A loop tryptophan flanked by two acidic residues marks the binding site on this target, the superoxide reductase-like (SORL) domain of a desulfoferrodoxin from Clostridia. The binder is an antibody Fv. All structures and binding outcomes here are computed predictions, and none comes from an experiment.

Target: MLPSLSALFGVPIEKLLAGNLPTSFLEGNMKKSKYFICPHCGNLTLTTGDASITCCGRSLEPMTAKKAEESEKFHVEVIENDWFLTTDHPMEKENYISFVAFATGDKVQLYKQYPEWDLQLRIPKRGHGTLFWYSTTKGFFYQYL

Starting design: VH: QVQLVQSGAEVKKPGSSVKVSCKASGGTISYTPVSWVRQAPGQGLEWMGWIRPITGSTNYAQKFQGRVIITADESSNTAYMELNSLKSEDTAVYYCAKKLYDLDEERGRVKLHQGEIWGQGTMVTVSS VL: DIVLTQTPLSLPVSLGDQASISCRSSQSLVNSWGNNNLHWYLQKPGQSPKLLIYKVSNRFSGVPDRFSGSGSGTDFTLKISRVEAEDLGVYFCSQTDYYGRVTFGAGTKLELK

Computed backbone of the complex, before any changes:
């Protein structure tokens, strides 16, 4: 019984037996979502766990986000209950950020972005979390908010 | 098309303050930062700072930190630059500027042009 | 703060001459995404500055093709292949850093001999 519960929750058996669970377990798993980009059509797929994803006849692998360096980070401001986000990354026809995602414990907020339009995002502030974005030329990045 | 219209020329005494206004028409002041740049007679351009009207966030050049206050009032579609403790070397033409933009109401997006719009300039003369 | 040094400060020309203006930055202007946020403006007497070239080499709409910009990192050049009377005035380079701070070069006055 107890080993099955440990496997179900993805937590070591000794932590269940001690009655202490890691804070990340209690905060949910949307920070662990997987992101896939089809190299042919640019289709974005988000999954909440492991999955086999095929798009345009190709098997896709989940992307690994690189931690943004200080000079690569989005500029972040707070307006009342929202994050206000801007970036120094170009938003050009073939060199742009195609999406931004803000993941917290129980939610992902996904924002499609478009070339030749400015990236200025005002998104609901849902506590602290991880901001992800995909550059069509530089790949997948994250930073903490 | 967006236009920036600034308040009229001013003559000020040393030690006083000036507040220059910059009103937008044909568009809103909100979507792009408003920059302030000055030019002393016969001299080059000197950036003073900017404000992002939607957030109220400002960024000031170090030379003016502590003397300049840049504000914006979205309801009147106007930005302001206040320079305190005026000295004779503050005699200059003061410009506001912002990037041009289109609003895509169908998609709720802002498209920045690469161009800018500048106000006509405001001469501020500091003399006793 | 990033310092932009323009040379020459005064450039006397005859109409039809080629003109070349240099802008040198105290530090590299290449951002983390590989872009140089260096721009060129022309200010004619009694007028506000007008954008000519953005991001090193891109002509703004309506700017004649006799204007060209080049350079990368710390060294940038504006060229005018055949100077015309409407090209006279003061040219400024500018840059915006990561923190959104702007600086200008001191200007180059393009004037008739």
């Amino acid at each position: 019984m107890l080993p099955s519960l440990s496997a179900l929750f993805g937590v070591p058996i000794e932590k269940l037996l001690a009655g202490n669970l890691p804070t990340s377990f209690l905060e949910g798993n949307m920070k662990k979502s997987k992101y896939f980009i089809c190299p042919h059509c640019g289709n974005l797929t988000l999954t909440t766990g492991d999955a086999s994803i095929t798009c345009c006849g190709r098997s896709l692998e989940p992307m690994t986000a690189k931690k943004a360096e200080e000079s690569e980070k989005f500029h972040v401001e707070v307006i009342e209950n929202d994050w206000f986000l801007t970036t120094d990354h170009p938003m050009e026809k073939e060199n742009y950020i195609s999406f931004v995602a803000f993941a917290t414990g129980d939610k992902v907020q996904l924002y499609k972005q478009y070339p030749e339009w400015d990236l200025q995002l005002r998104i609901p502030k849902r506590g602290h979390g991880t901001l992800f974005w995909y550059s069509t030329t530089k790949g997948f990045f994250y930073q903490y908010l | 098309q967006v236009q920036l219209v600034q308040s009229g020329a001013e003559v000020k005494k040393p030690g006083s303050s000036v507040k220059v206004s910059c009103k937008a028409s044909g568009g809103t002041i909100s979507y792009t930062p408003v920059s302030w740049v000055r030019q002393a007679p016969g001299q080059g351009l000197e950036w003073m700072g900017w404000i992002r009207p939607i957030t109220g966030s400002t960024n000031y050049a170090q030379k003016f930190q502590g003397r300049v206050i840049i504000t914006a009032d979205e309801s009147s579609n106007t930005a302001y630059m206040e320079l305190n403790s005026l000295k004779s070397e503050d005699t200059a033409v003061y410009y506001c500027a912002k990037k041009l933009y289109d609003l895509d109401e169908e998609r709720g997006r802002v498209k920045l042009h690469q161009g800018e719009i500048w106000g006509q300039g405001t001469m501020v003369t500091v003399s006793s | 703060d990033i310092v932009l040094t323009q040379t020459p400060l005064s450039l006397p020309v005859s109409l039809g001459d080629q003109a070349s203006i240099s802008c040198r930055s105290s530090q590299s202007l290449v951002n983390s995404w590989g872009n140089n946020n260096l721009h060129w403006y022309l200010q004619k007497p009694g007028q506000s500055p007008k954008l000519l070239i953005y991001k090193v080499s891109n002509r703004f709409s309506g700017v004649p093709d006799r204007f060209s910009g080049s350079g990368s990192g710390t060294d940038f050049t504006l060229k005018i292949s055949r100077v015309e009377a409407e090209d006279l005035g003061v040219y400024f380079c500018s840059q915006t850093d990561y923190y959104g701070r702007v600086t200008f070069g001191a200007g180059t006055k393009l004037e008739l001999k």

HC and LC mark the binder's heavy and light chains, and residues without either label belong to the target. Numbering runs sequentially along each chain, following no antibody scheme. Each mutant is made from and compared with the incumbent, the best design so far.

## Mutant 1

Q: HC Ile54 rests on Phe84 and HC Asp104 on Trp117, while LC Tyr98 touches Ser71 and His75 and hydrogen-bonds to the Glu70 backbone. What follows from HC Ile54 to Val, HC Asp104 to Gly and LC Tyr98 to Phe?

A: The predicted effect is strongly negative. No reliable pose emerges, so the loss cannot be traced to one mutation.

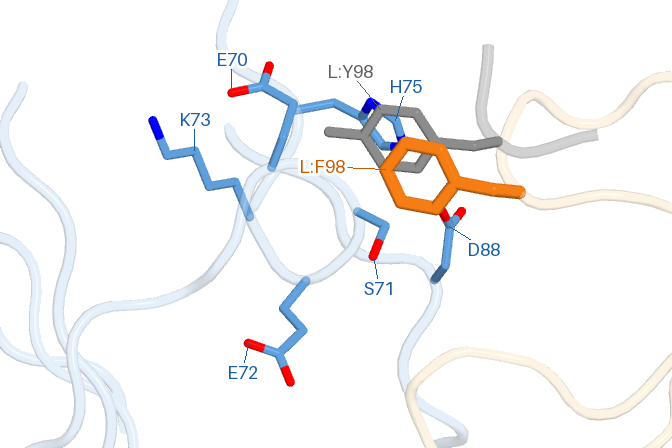
LC Tyr98 to Phe near Glu70, Ser71 and His75, with the old side chain gray, the new one orange and target residues blue. In every panel, a dashed line is a polar contact in that particular model; the description keeps to bonds found in a majority of the models.

## Mutant 2

Q: HC Ile54 contacts Phe84, and HC Ser57 grazes Glu77. How do HC Ile54 to Phe and HC Ser57 to Lys fare?

A: The pair is predicted to be harmless but no better, so the incumbent stays. The new ring reaches Ile79, Phe84 and Arg122, and the lysine lies against Glu77. Added contact need not bring a gain.

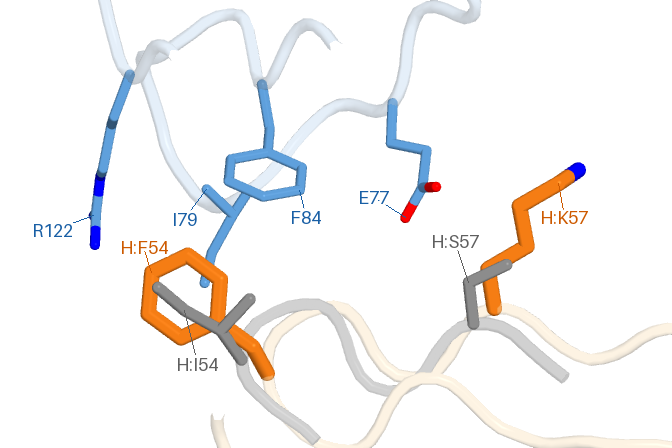
HC Ile54 to Phe and HC Ser57 to Lys, with Glu77, Ile79, Phe84 and Arg122.

## Mutant 3

Q: HC Arg52 forms a salt bridge with Glu77 and leans on Phe84, while HC Ser57 skims Glu77. What about HC Arg52 to Tyr with HC Ser57 to Asn?

A: This is expected to reduce affinity sharply. The binder cannot be placed with confidence. Losing the salt bridge is a plausible cause, though neither mutation is isolated.

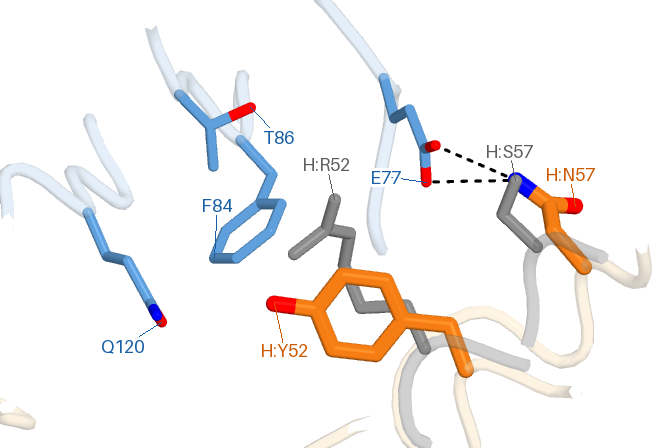
HC Arg52 to Tyr and HC Ser57 to Asn beside Glu77 and Phe84.

## Mutant 4

Q: HC Thr55 hydrogen-bonds to Glu77 and touches Ile79 and Phe84, HC Arg109 lies against Tyr114 and Trp117, and LC Asn35 brushes Pro90. What comes of HC Thr55 to Phe, HC Arg109 to Tyr and LC Asn35 to Met?

A: The mutant is far inferior by the score. No dependable pose explains why, although phenylalanine cannot supply threonine's hydrogen bond.

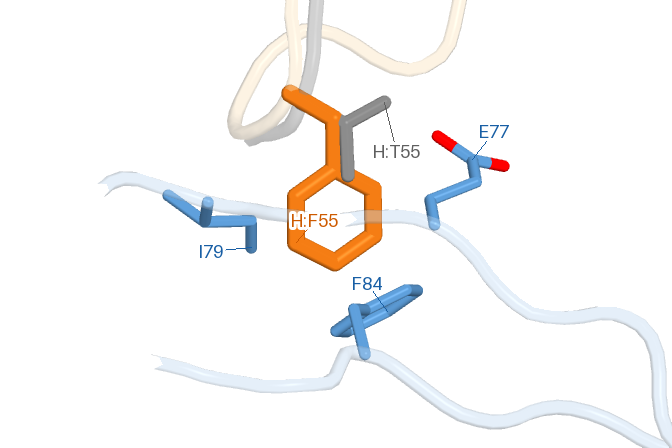
HC Thr55 to Phe, overlaid on the earlier pose, near Glu77, Ile79 and Phe84.

## Mutant 5

Q: HC Arg52 and HC Thr55 both engage Glu77, and LC Trp33 nestles among Glu72, Asp88, His89, Pro90, Lys138 and Phe141. What do HC Arg52 to Ser, HC Thr55 to Asn and LC Trp33 to Phe do?

A: They are predicted to be very harmful, and the pose is uncertain. The missing charge and the smaller ring could both contribute.

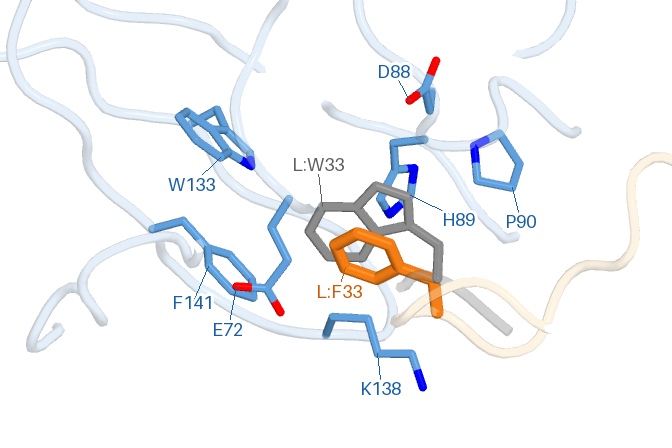
LC Trp33 to Phe, overlaid on the earlier pose, among His89, Pro90, Lys138 and Phe141.

## Mutant 6

Q: HC Ile54 meets Phe84, HC Lys111 meets Glu116 and Trp117, and LC Tyr98 meets Glu70, Ser71 and His75. What happens with HC Ile54 to Pro, HC Lys111 to Leu and LC Tyr98 to Phe?

A: A large negative effect is predicted, without a trustworthy pose. Both mutants containing LC Phe98 fare badly, hinting that the lost hydroxyl matters, but each carries other mutations.

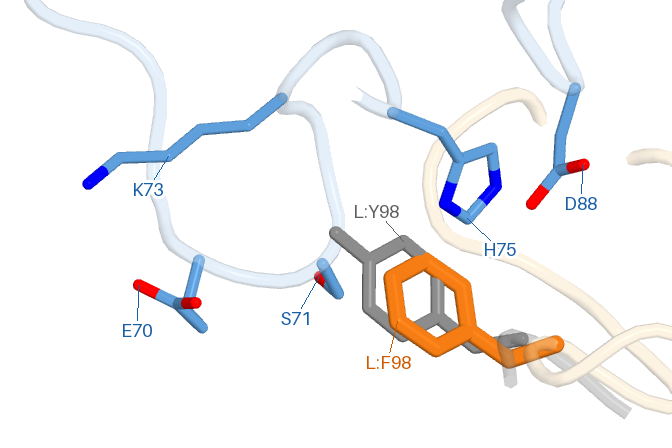
LC Tyr98 to Phe beside Glu70, Ser71 and His75.

## Mutant 7

Q: HC Ser57 lightly touches Glu77, and LC Ser32 hydrogen-bonds to Ser71 and contacts Glu72. What is the effect of HC Ser57 to Ala and LC Ser32 to Ala?

A: The pair is expected to enhance affinity, and both mutations enter the incumbent. HC Ala57 and HC Arg52 now fit against Glu77, while LC Ala32 still touches Ser71 and Glu72. Closer packing may outweigh the lost hydrogen bond.

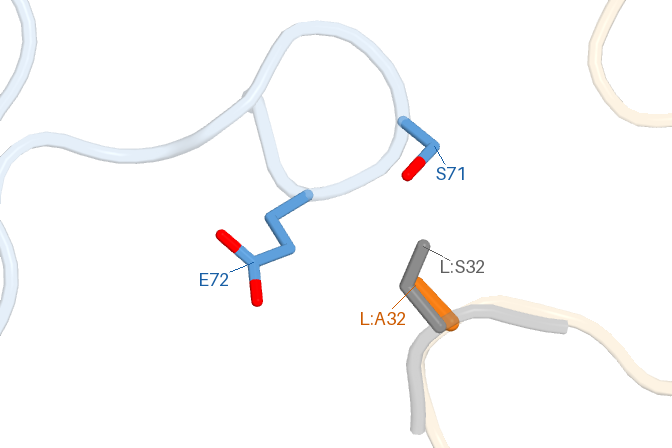
LC Ser32 to Ala next to Ser71 and Glu72.

## Mutant 8

Q: HC Thr32 and HC His113 lack stable target contacts, and LC Asn35 grazes Asp88 and Pro90. How do HC Thr32 to Phe, HC His113 to Leu and LC Asn35 to Ser perform?

A: The predicted effect is positive, and all three carry forward. HC Phe32 reaches Asp118, and HC Ile54 gains contact with Ile79. HC Leu113 makes no lasting contact, and LC Ser35 only brushes Pro90. The added packing may help, but credit belongs to the set.

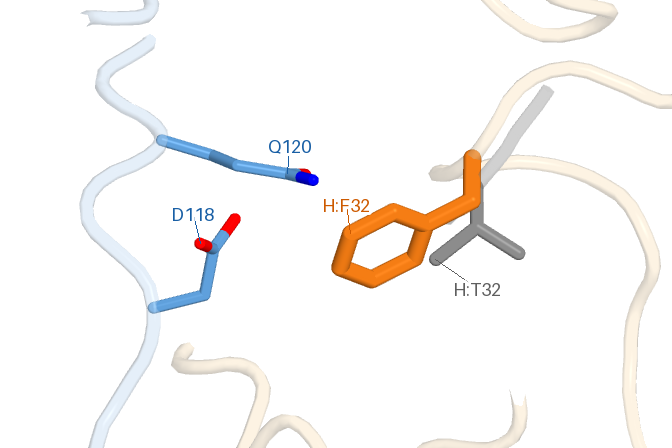
HC Thr32 to Phe near Asp118 and Gln120.

## Mutant 9

Q: HC Leu112 now just skims Glu116 and Asp118. What does HC Leu112 to Tyr do?

A: The predicted effect is neutral, and the incumbent stands. The tyrosine makes a backbone hydrogen bond to Asp118 and HC Val110 reaches Gln120, but HC Ile54 leaves Ile79, perhaps an even trade.

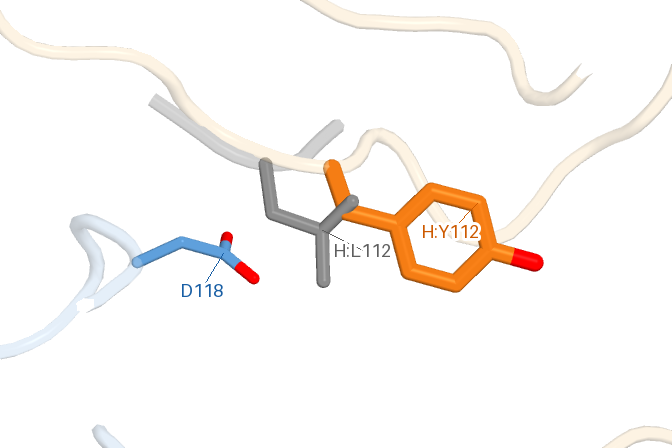
HC Leu112 to Tyr beside Asp118.

## Mutant 10

Q: HC Tyr31 makes a backbone hydrogen bond to Gln120, HC Leu112 skims Glu116 and Asp118, and LC Tyr98 bonds to the Glu70 backbone. What follows from HC Tyr31 to Met, HC Leu112 to Phe and LC Tyr98 to Asp?

A: The combination is expected to reduce affinity greatly. HC Phe112 contacts Asp118, but HC Met31 scarcely reaches Gln120 and HC Ala57 leaves Glu77. LC Asp98 sits close to Asp88, suggesting charge repulsion.

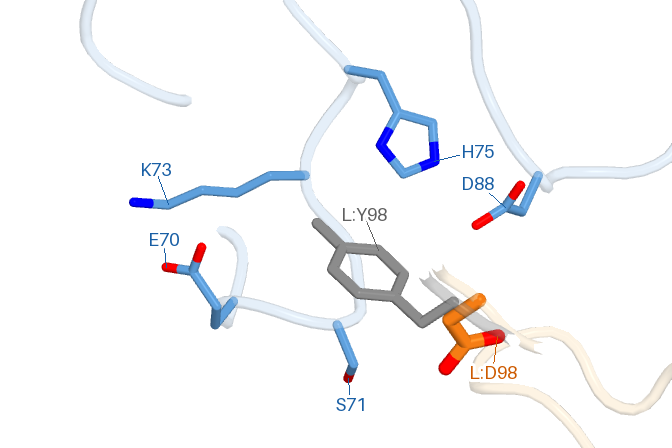
LC Tyr98 to Asp near Glu70, His75 and Asp88.

## Mutant 11

Q: With HC Leu112 grazing Glu116 and Asp118, and LC Tyr98 engaging Glu70, Ser71 and His75, what about HC Leu112 to Phe and LC Tyr98 to Glu?

A: By the score, this is far inferior. HC Phe112 hardly meets Asp118. LC Glu98 touches Ser71 and makes a backbone hydrogen bond to His75, but the Glu70 bond is gone. Since HC position 112 tolerates tyrosine, the likelier culprit is an acid in acidic surroundings.

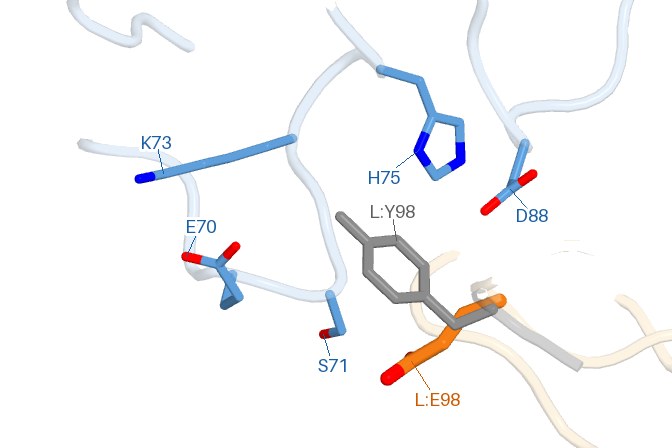
LC Tyr98 to Glu near Glu70, Ser71, His75 and Asp88.

## Mutant 12

Q: LC Tyr98 bonds to the Glu70 backbone and rests on Ser71 and His75. How does LC Tyr98 to Arg fare?

A: It is predicted to be helpful and joins the incumbent. The arginine forms a salt bridge with Asp88, hydrogen-bonds to the backbones of Glu70, Ser71 and Lys73, and adds a backbone hydrogen bond to His75. LC Tyr99 also gains contact with His75. A positive hydrogen-bond donor apparently suits this cluster of carbonyls and carboxylate.

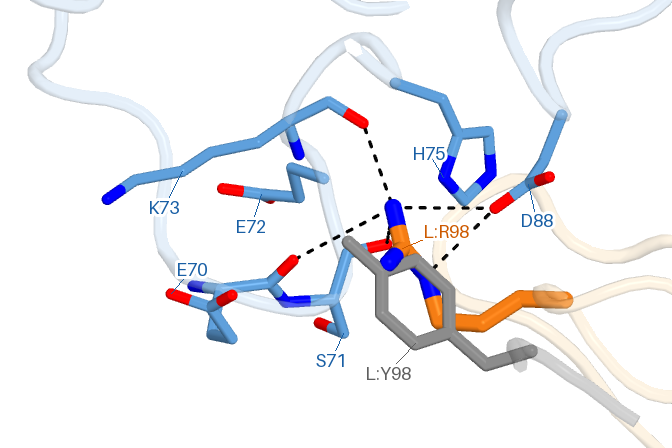
LC Tyr98 to Arg among Glu70, Ser71, Lys73, His75 and Asp88.

## Mutant 13

Q: HC Leu112 now has no persistent contact, while LC Arg98 engages Asp88 and nearby backbone. What comes of HC Leu112 to Lys with LC Arg98 to Tyr?

A: The predicted effect is negative. The lysine only brushes Glu116, Trp117 and Asp118. The tyrosine resumes its former contacts without the salt bridge, which probably explains the decline.

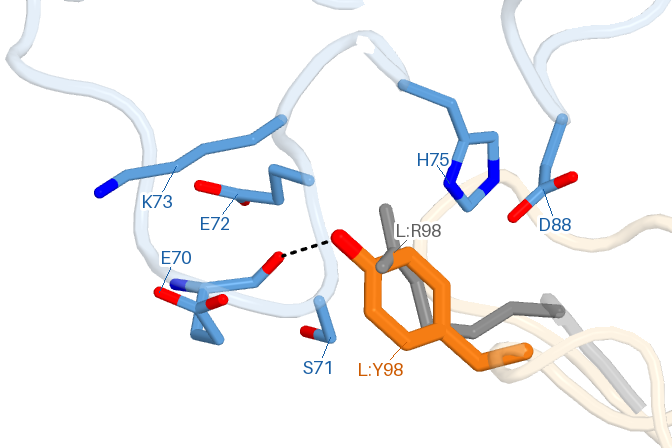
LC Arg98 to Tyr near Glu70, His75 and Asp88.

## Mutant 14

Q: HC Lys111 lies along Trp117. What happens with HC Lys111 to Trp?

A: The mutation is predicted to be harmful. The new residue bonds to the backbones of Asp118 and Gln120, but the binder shifts: HC Phe32 leaves Asp118, HC Thr55 leaves Phe84 and HC Ala57 leaves Glu77. The bulky ring seems to gain local contacts at the expense of distant ones.

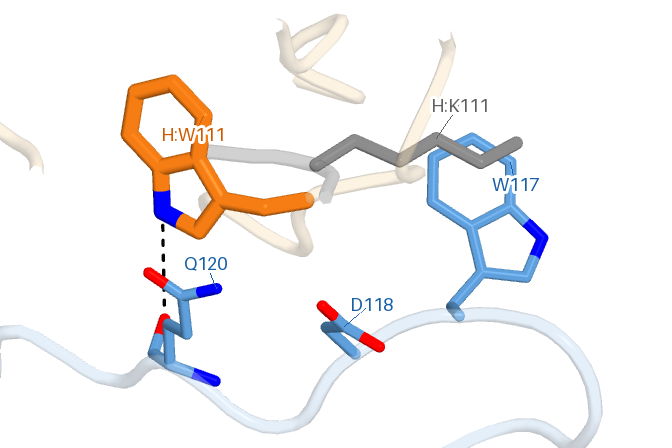
HC Lys111 to Trp near Trp117, Asp118 and Gln120, with the old binder overlaid on the new pose.

## Mutant 15

Q: HC Leu112 has no firm hold on the target. What does HC Leu112 to Lys do alone?

A: It is predicted to be harmless, without displacing the incumbent. The lysine contacts Glu116, amid gains and losses elsewhere. This supports blaming the loss of LC Arg98 in mutant 13.

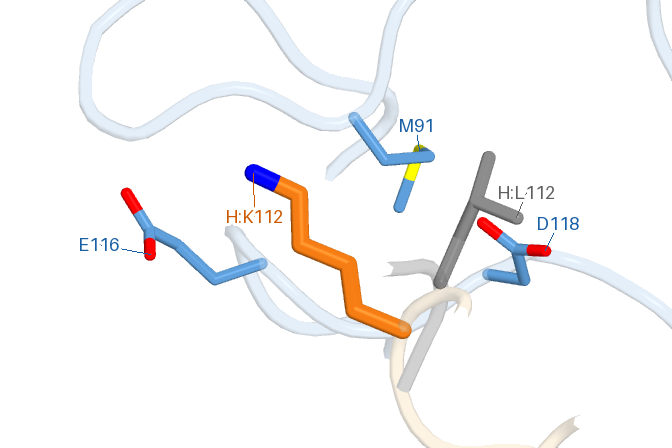
HC Leu112 to Lys near Met91, Glu116 and Asp118.

## Mutant 16

Q: HC Thr55 touches Glu77, Ile79 and Phe84, HC Val110 pairs backbones with Asp118, and HC Lys111 contacts Trp117. How do HC Thr55 to Ser, HC Val110 to His and HC Lys111 to Asp perform?

A: They are expected to reduce affinity severely. HC Ser55 keeps the Glu77 hydrogen bond but loses the packing. The binder moves, HC Asp111 takes over the Asp118 backbone bond, and HC His110 merely grazes Tyr114 and Trp117. Lost packing and an acid beside an acidic loop may both hurt.

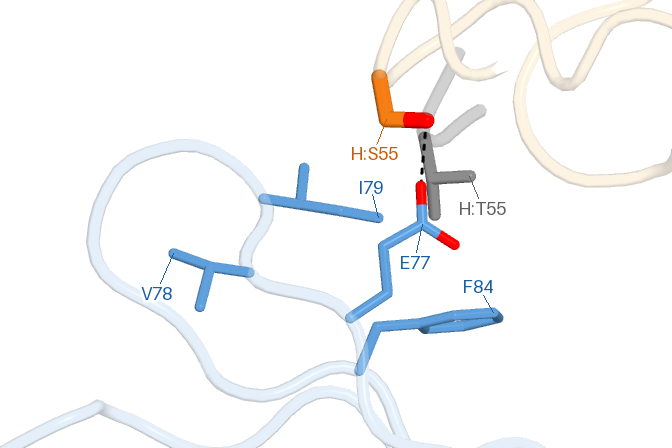
HC Thr55 to Ser beside Glu77, Ile79 and Phe84.

## What the target wants

Mutant 12 is the overall best, far superior to the start by the score, with a moderately confident predicted interface. It carries HC Thr32 to Phe, HC Ser57 to Ala, HC His113 to Leu, LC Ser32 to Ala, LC Asn35 to Ser and LC Tyr98 to Arg.

Final design: VH: QVQLVQSGAEVKKPGSSVKVSCKASGGTISYFPVSWVRQAPGQGLEWMGWIRPITGATNYAQKFQGRVIITADESSNTAYMELNSLKSEDTAVYYCAKKLYDLDEERGRVKLLQGEIWGQGTMVTVSS VL: DIVLTQTPLSLPVSLGDQASISCRSSQSLVNAWGSNNLHWYLQKPGQSPKLLIYKVSNRFSGVPDRFSGSGSGTDFTLKISRVEAEDLGVYFCSQTDRYGRVTFGAGTKLELK

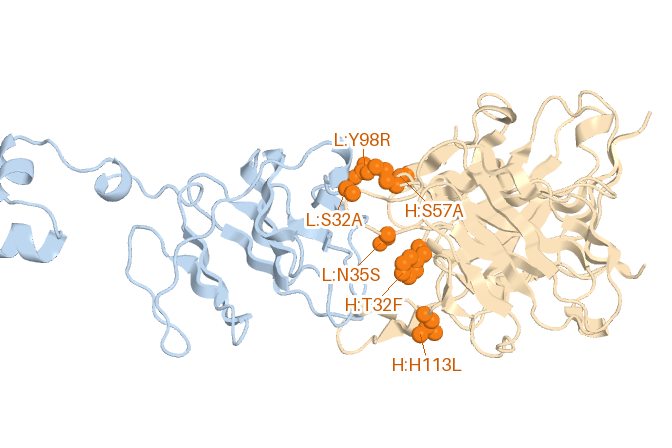
The final complex, with the target pale blue, the binder pale orange and side chains that differ from the start as orange spheres.

The predictions most clearly favor a long, positive hydrogen-bond donor, LC Arg98, facing Asp88 and the backbone around Ser71. They also prefer slender HC Lys111 to tryptophan beside Trp117.

On the weaker evidence of combined mutations, they favor positive HC Arg52 and compact, polar HC Thr55 at Glu77 and Phe84, the large LC Trp33 ring near Pro90, HC Arg109 along Trp117, and the HC Val110 backbone paired with Asp118. Alanines at HC position 57 and LC position 32 and an aromatic at HC position 32 accompany gains, while HC position 112 accepts tyrosine or lysine without benefit.

The predictions argue against acids at LC position 98, removing the partners of Glu77, and mutations at HC positions 110 and 111 that move the binder.